# Mutating a nanobody against molybdopterin converting factor subunit 1

Target, bacterial molybdopterin converting factor subunit 1: MIKVKLIYFSRIREVIGKSSEEISVKSKIVGDLIEELQDIGREYEVLKGKEFKVYFAVDQKLLTDLDSSICGAKEIAFFPPMTGG

Starting nanobody: QVQLQESGGGLVQPGGSLRLSCAASGDLSNIEALGWYRQSPGKQRELVATIFDDGDTFHVYSVKGRFTISRENAKNAWYLQMNSLKPEDTGVYYCHATFYGGRDSWGQGTQVTVSS

Structure prediction before any mutation:
Amino acid sequence: MIKVKLIYFSRIREVIGKSSEEISVKSKIVGDLIEELQDIGREYEVLKGKEFKVYFAVDQKLLTDLDSSICGAKEIAFFPPMTGG
Amino acid sequence: QVQLQESGGGLVQPGGSLRLSCAASGDLSNIEALGWYRQSPGKQRELVATIFDDGDTFHVYSVKGRFTISRENAKNAWYLQMNSLKPEDTGVYYCHATFYGGRDSWGQGTQVTVSS
């Protein structure tokens, strides 16, 4: 179990209903974390990126790969699109 | 469409400061995020900082404590205050805006060079 702070920005914050939370998780990569969060509540479906692309940062480092490690991370942030496409 | 124009780039010595400005023509009332990106020669464009429509900001780790993004609502403008500049900060800086609905706009870029 890893204790980590999750931070939600903009539309993601609105859908989840929290600006941040601290939780204990078993996941070791970002993609697994997103799936683990589905068990907490339906609002976390927004993180799967089906309505809009969701971006994330681990300890303020913006990453693109869902296989990115979260081991040892203190903070993970989630954002709506910040680049166009 | 919204058009963006950067200003404030230039040549500065290590440890110096610059303030970049982005001026927008057009309507920013439906913005989701305003940002600054940079591109060093031979590298991909990378995010530097973002300010969201609710005023929350995010800065990447490499600029934490040195750069500050801000917005001036009355002027349709946002800024990047860059302090304690390092040679690694050299690059072309682009302002960027995203809008609810998925549209975006990029500026043309302004050169920042940090060299003695």

The site comprised target strand residues F9, A57, A77 and F79, helical R11, R13 and E14, and loops containing S10, D59 to L62, and P80 to G84. Numbering is sequential along each chain, not by an antibody scheme.

All structures and binding effects described here were computed, not measured. Each round mutated the template, meaning the best design so far, and was judged against it.

## Round 1: A33G and T57I

These mutations were predicted to weaken binding, so the starting design remained the template. Binder position 33, in CDR1, had no stable target contact before or after, and position 57, in CDR2, only grazed target F9 either way. The contacts did not explain the loss.

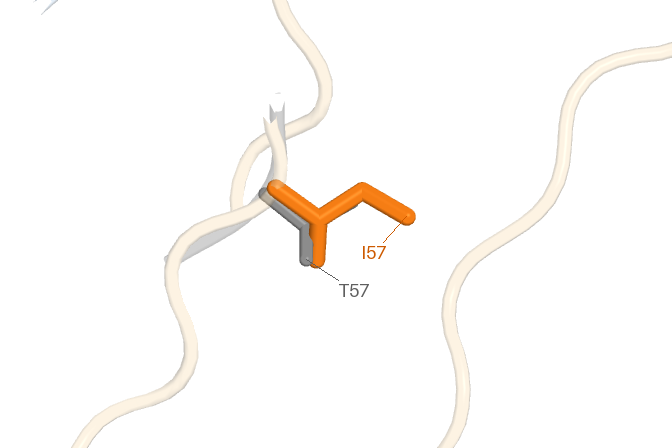
T57I, with no target residue near enough to draw; close-ups show old side chains in gray, new ones in orange and target residues in blue. The close-ups each come from a single predicted structure, whose polar contacts are dashed; some don't hold up in repeat predictions, and the text doesn't count them.

## Round 2: T50Y and Y100V

Predicted affinity decreased sharply, and the pair was discarded. Binder T50 in CDR2 had packed against target M82, and Y100 in CDR3 against target R11. The variant could not be placed reliably. Tyrosine may have been too bulky beside the methionine, though either mutation could have been responsible.

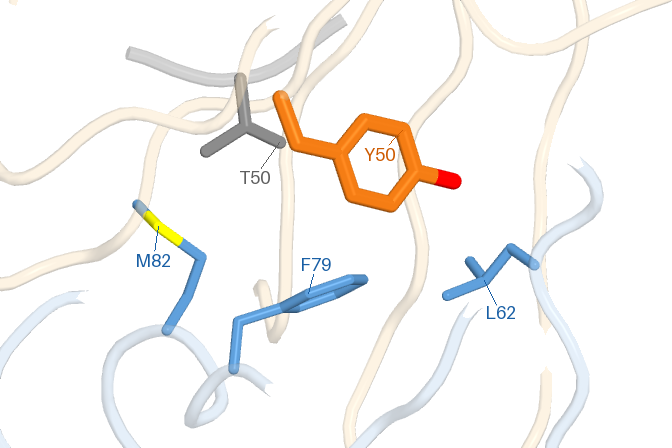
T50Y with target L62, F79 and M82.

## Round 3: F52Y and D104L

This pair was expected to reduce affinity greatly and was dropped. Binder F52 in CDR2 had nestled among target F9, S10, F79, P80 and M82, whereas D104 in CDR3 only brushed target T83. No dependable pose emerged, perhaps because the largely nonpolar patch could not accommodate tyrosine's hydroxyl.

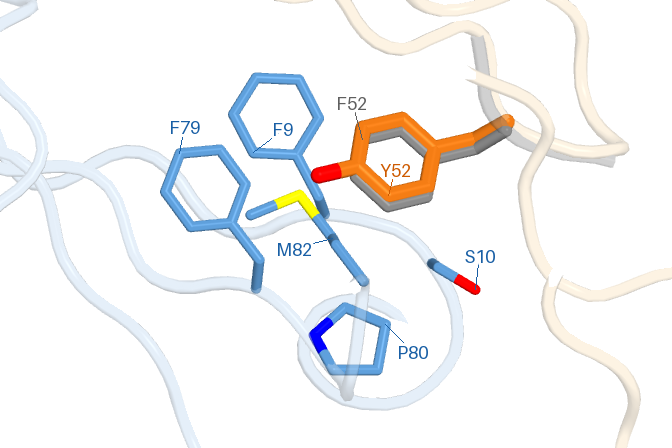
F52Y, overlaid on the template's pose, with target F9, S10, F79, P80 and M82.

## Round 4: T50V and D56T

Predicted binding improved, and this variant became the template. Binder V50 still packed against target M82, with a methyl replacing threonine's hydroxyl, plausibly a better match for methionine. In CDR2, T56 kept the contact with target F9 but gave up aspartate's salt bridge to target R13. Binder E32 also gained a hydrogen bond to target S10. Neither mutation could be credited alone.

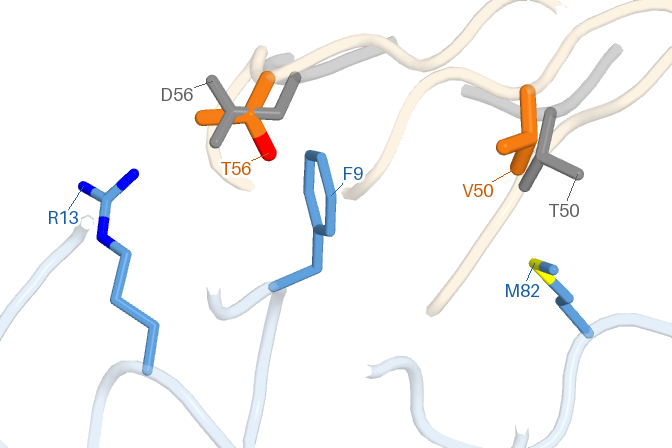
D56T and T50V with target F9, R13 and M82.

## Round 5: E32D and T98V

Predicted affinity decreased, and the template stood. In CDR1, the shorter D32 kept the salt bridge to target R11 but lost glutamate's hydrogen bond to target S10 and its packing against R11 and P80. That loss of reach may have outweighed closer packing by V98, in CDR3, on target P81, M82 and T83, and a new bond from binder D53 to target S10.

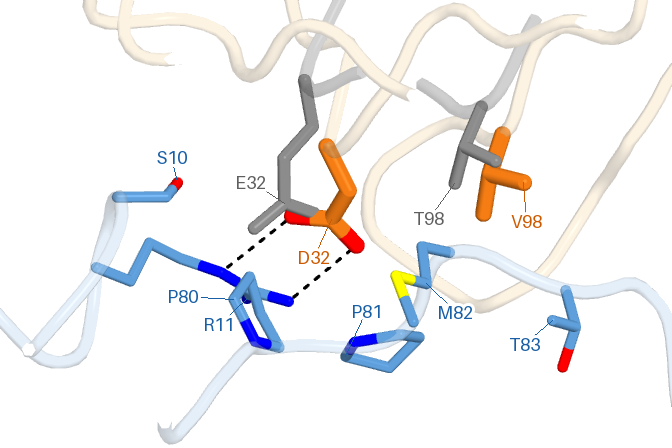
E32D and T98V with target S10, R11 and P80 to T83.

## Round 6: D54L and D104R

These mutations were predicted to weaken binding severely and were rejected. Binder D54 in CDR2 had formed a salt bridge with target R13, which leucine cannot do, while D104 had only skimmed target T83 and G84. The variant's placement was uncertain, leaving the lost charge pair a plausible but unproven cause.

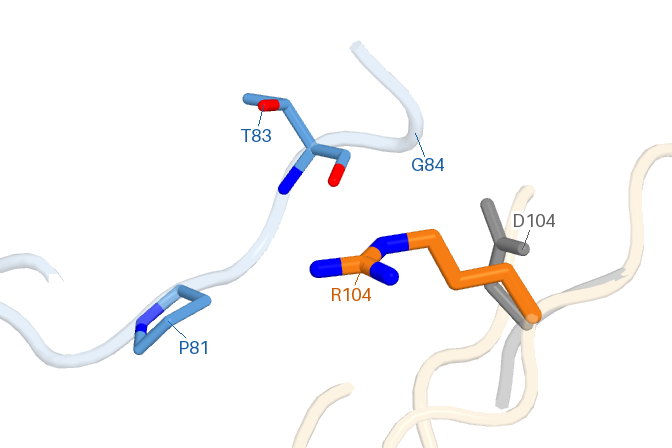
D104R, overlaid on the template's pose, with target P81, T83 and G84.

## Round 7: F58W and D104V

The pair was expected to enhance affinity and was carried forward. In CDR2, W58 kept phenylalanine's contacts with target A57, Q60 and F79 and also reached F9, suggesting that the larger ring covered this surface better. Binder V104 made no lasting contact, while T98 gained a hydrogen bond to the backbone of target M82.

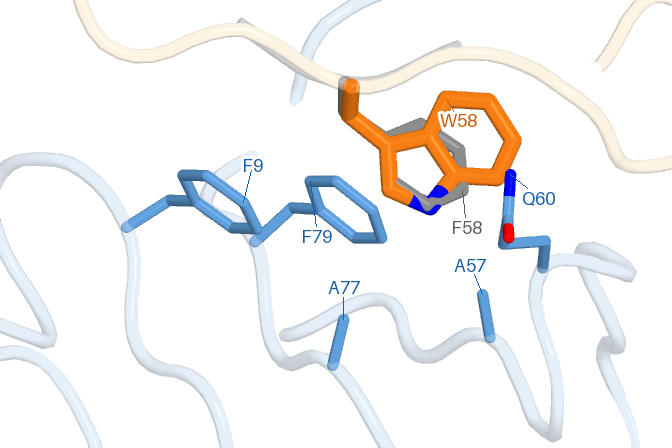
F58W with target F9, A57, Q60, A77 and F79.

## Round 8: T98H and V104D

Predicted affinity increased, giving a new template with aspartate restored at 104. Binder H98 traded threonine's bond to the target M82 backbone for one to the P81 backbone, and packed against M82 and T83. Binder D104 now lay against target T83 and hydrogen-bonded to the G84 backbone. Both may have helped hold this loop. Elsewhere, binder W58 reached target L62, while binder H96 lost a bond to the target M82 backbone.

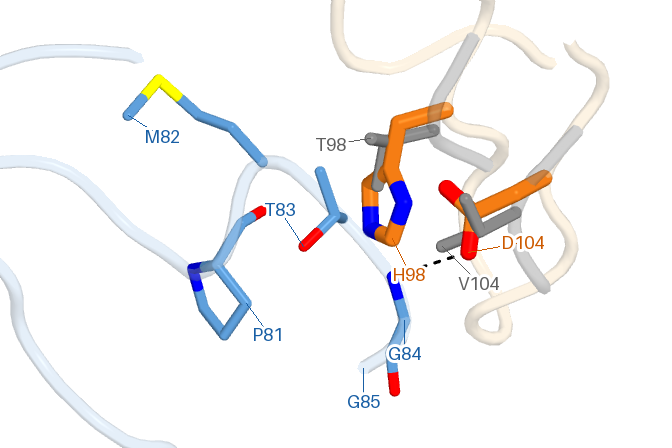
T98H and V104D with target P81 to G85.

## Round 9: H59E and H96T

Predicted binding was greatly reduced, so neither mutation was kept. Binder position 59, in CDR2, retained its hydrogen bond to target Q60, made through the binder's backbone. In CDR3, the smaller T96 lost histidine's packing on target T83, the likelier cause. Binder H98 also left target T83 and W58 left target L62, although framework Y37 gained a bond to the target T83 backbone.

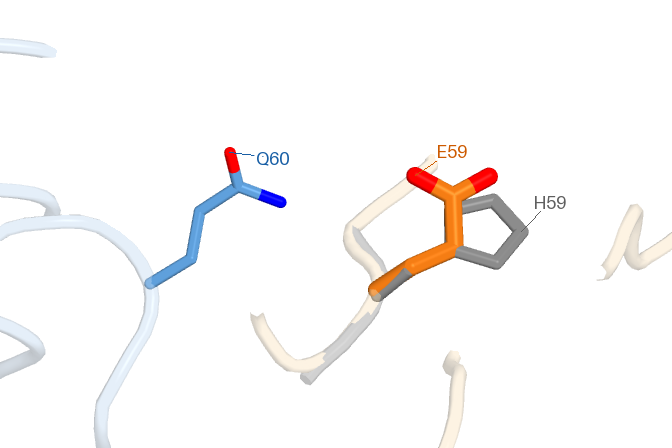
H59E with target Q60.

## Round 10: F52Q and G102N

A large decrease in predicted affinity ruled out this pair, and the pose shifted. Binder Q52 hydrogen-bonded to target R13 and the Y8 backbone but lost phenylalanine's packing on S10, F79 and M82. In CDR3, N102 bonded to target R11, where glycine had only grazed target G84. Binder E32 lost its partners and landed near the like-charged target E14. New polar contacts, including some from binder D53 and Y100 to target R13, apparently could not compensate.

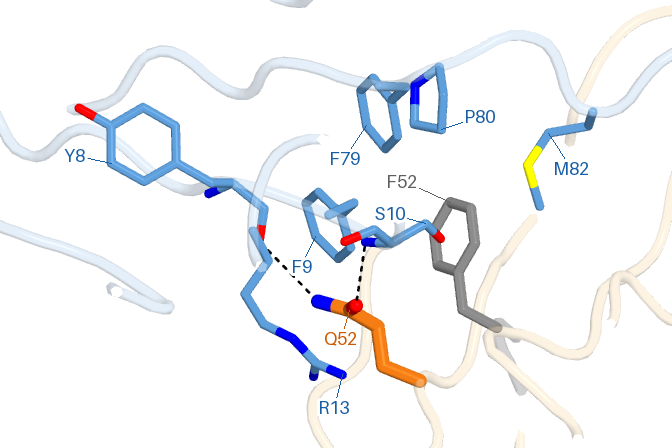
F52Q with target Y8, F9, S10, R13, F79, P80 and M82.

## Round 11: T56D and H98V

These mutations were expected to reduce affinity substantially and were set aside. Binder D56 regained the salt bridge to target R13, but V98 lost histidine's backbone bond and packing, only brushing target P81 and T83. Binder W58 and D104 lost packing on target L62 and T83, respectively. Restoring a charge pair did not appear to offset the looser fit.

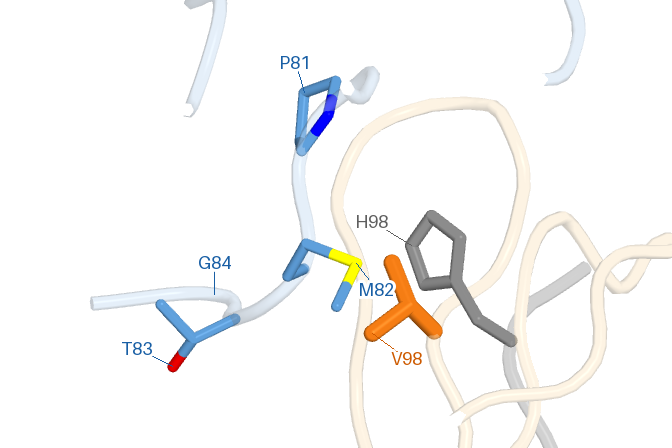
H98V with target P81 to G84.

## Round 12: E32W and Y100L

Predicted binding was much reduced, and the template was retained. Binder E32 had engaged target S10, R11 and P80, and Y100 had rested on target R11. No credible pose was found. Tryptophan adds bulk and removes the charge that complements arginine, though this round could not separate the mutations.

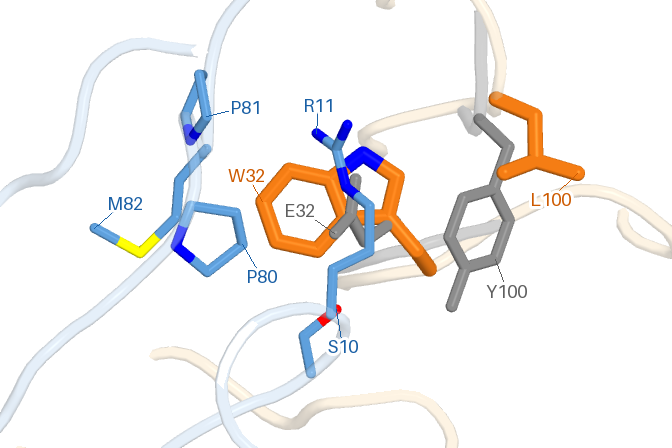
E32W and Y100L, overlaid on the template's pose, with target S10, R11 and P80 to M82.

## Round 13: D54W and G102H

The pair was predicted to weaken binding drastically and was abandoned. As in round 6, removing binder D54, the partner of target R13, coincided with an unreliable pose. Histidine also added bulk where binder G102 had skimmed target G84, so the cause remained ambiguous.

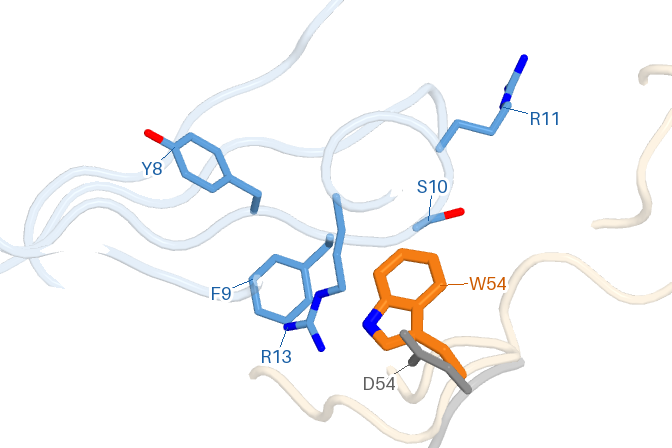
D54W, overlaid on the template's pose, with target Y8 to R11 and R13.

## Round 14: E32G and G102E

Predicted affinity decreased steeply, leaving the template in place. Binder G32 lost glutamate's contacts with target S10, R11 and P80, while E102, like glycine, only grazed target G84. Binder Y37 lost packing on target T83, and L47 and W58 on target L62. New contacts from binder A33 to target M82 and D53 to target S10 seemingly could not replace the glutamate.

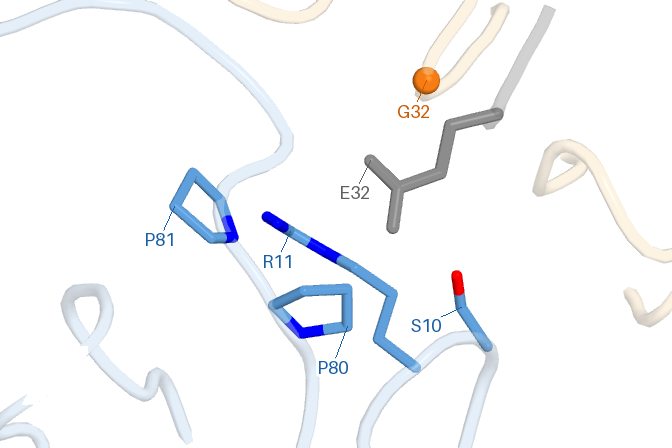
E32G with target S10, R11, P80 and P81.

## Round 15: E32V and V50Y

This combination was expected to reduce affinity sharply and was not adopted. Its pose was uncertain. Valine at binder position 32 could supply neither the bond to target S10 nor the salt bridge to R11, and tyrosine at 50 may again have crowded target M82.

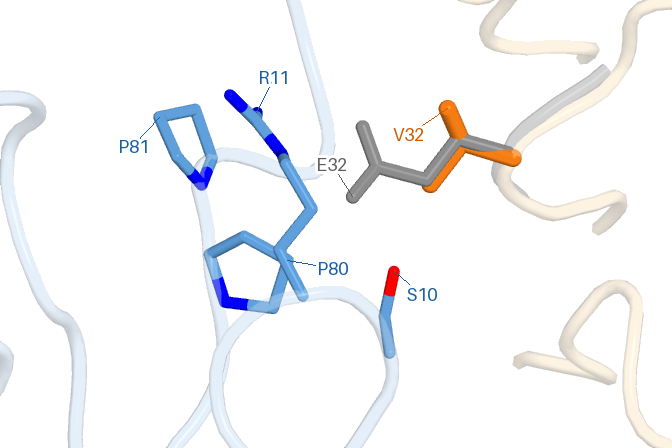
E32V, overlaid on the template's pose, with target S10, R11, P80 and P81.

## Round 16: F52I and T56I

Predicted binding was heavily reduced, and the template stayed. Binder F52 and T56 had both touched target F9, with F52 also covering S10, F79 and M82. The variant could not be positioned with confidence, hinting that a branched hydrophobic side chain could not replace the flat ring.

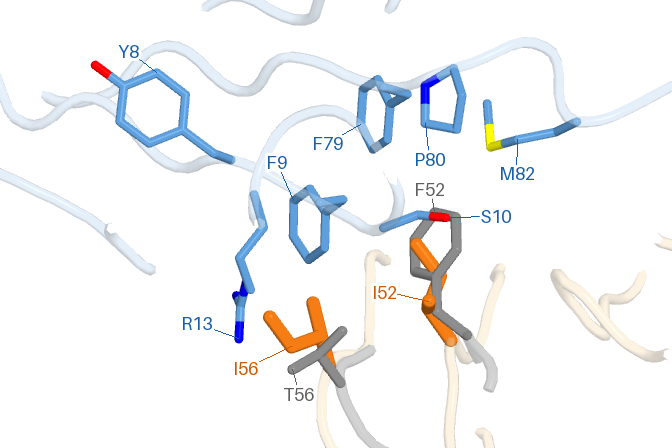
F52I and T56I, overlaid on the template's pose, with target Y8, F9, S10, R13, F79, P80 and M82.

## Round 17: T56S and Y100L

Predicted binding was essentially unchanged, so the template was kept. Binder S56 still packed against target F9, while L100 lost tyrosine's contact with target R11. That contact therefore seemed dispensable, pointing to E32W as the main problem in round 12.

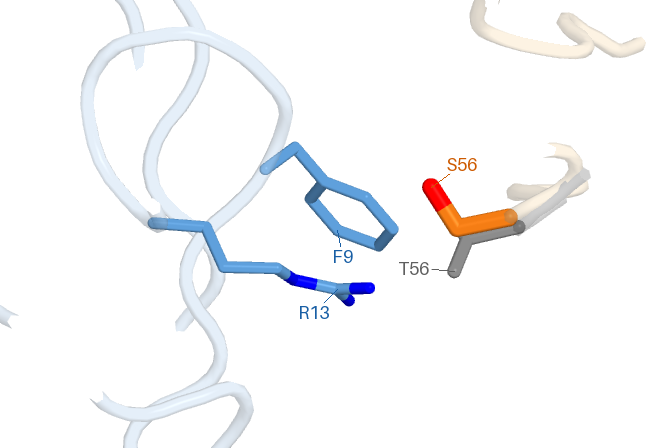
T56S with target F9 and R13.

## Round 18: T56S and H98L

The pair was predicted to strengthen binding and became the template. Binder S56 again touched target F9. Binder L98 lost histidine's bond to the target P81 backbone but kept the packing on M82 and T83. Since T56S had appeared in the neutral round 17, leucine probably drove the gain, perhaps by suiting methionine better. The contacts alone did not explain it, as binder E32 and D104 also lost packing on target P80 and T83, respectively.

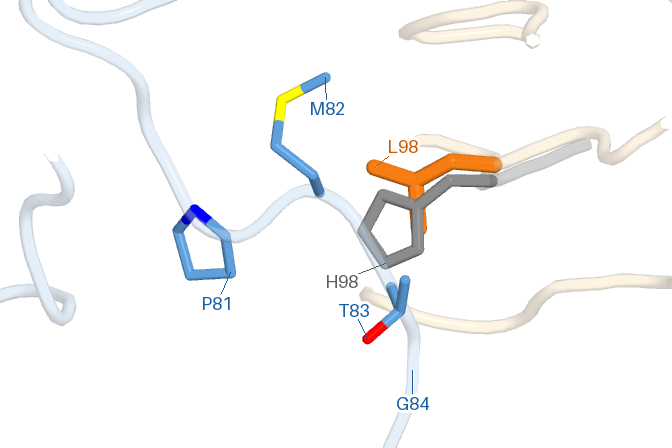
H98L with target P81 to G84.

## Round 19: F52I and L98N

Predicted affinity decreased greatly, and both mutations were rejected. No trustworthy pose emerged. Isoleucine again removed the binder's ring from target F9, S10, F79 and M82, while asparagine put a polar amide where leucine had packed against target M82 and T83. Either could have contributed.

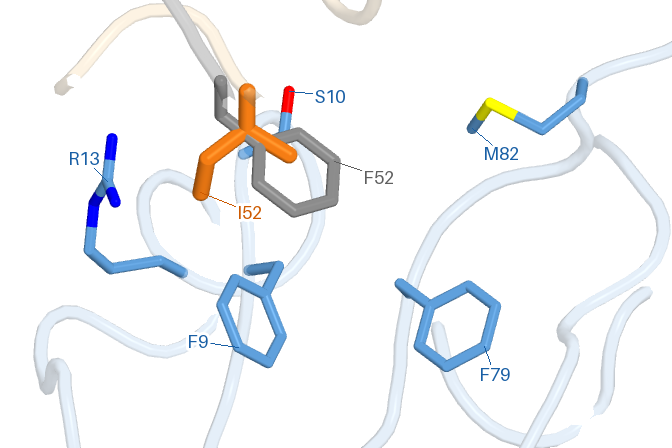
F52I with target F9, S10, R13, F79 and M82.

## The final design

The best design came from round 18 and differed from the start by T50V, D56S, F58W and T98L. Its predicted binding was greatly improved, and its interface was modelled with confidence.

Final nanobody: QVQLQESGGGLVQPGGSLRLSCAASGDLSNIEALGWYRQSPGKQRELVAVIFDDGSTWHVYSVKGRFTISRENAKNAWYLQMNSLKPEDTGVYYCHALFYGGRDSWGQGTQVTVSS

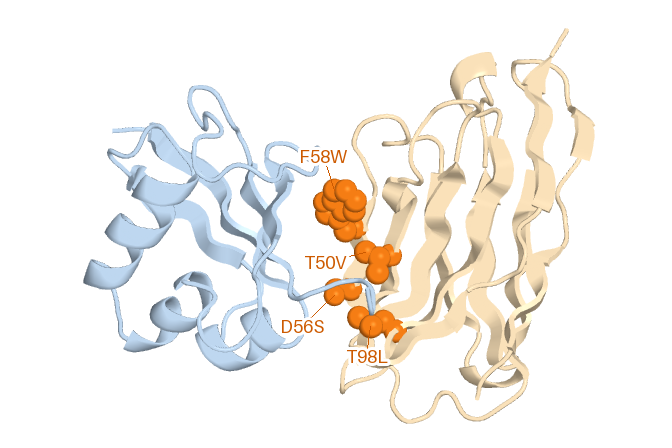
The final complex, with the target in pale blue, the binder in pale orange and side chains differing from the start as orange spheres.

## What this target wants from a binder

The predictions favored nonpolar cover for target F9, F79 and M82: phenylalanine at binder position 52, tryptophan at 58, a compact valine at 50 and leucine at 98. They also favored acidic partners for the target's arginines, with binder E32 reaching R11 and S10, and binder D54 meeting R13. At binder position 56, a small serine or threonine sufficed.

Binder H96, Y37 and W106 packed against target T83, and binder D104 bonded to the target G84 backbone. Binder H59 and Y61 held target Q60 through backbone hydrogen bonds, while binder L47 lay against target L62.

The predictions disfavored replacing binder E32, F52 or D54, placing tyrosine at 50, and possibly shrinking H96 or enlarging G102. Because mutations came in pairs, these preferences remain inferences, best supported at 32 and 52, where every replacement tried accompanied weaker predicted binding.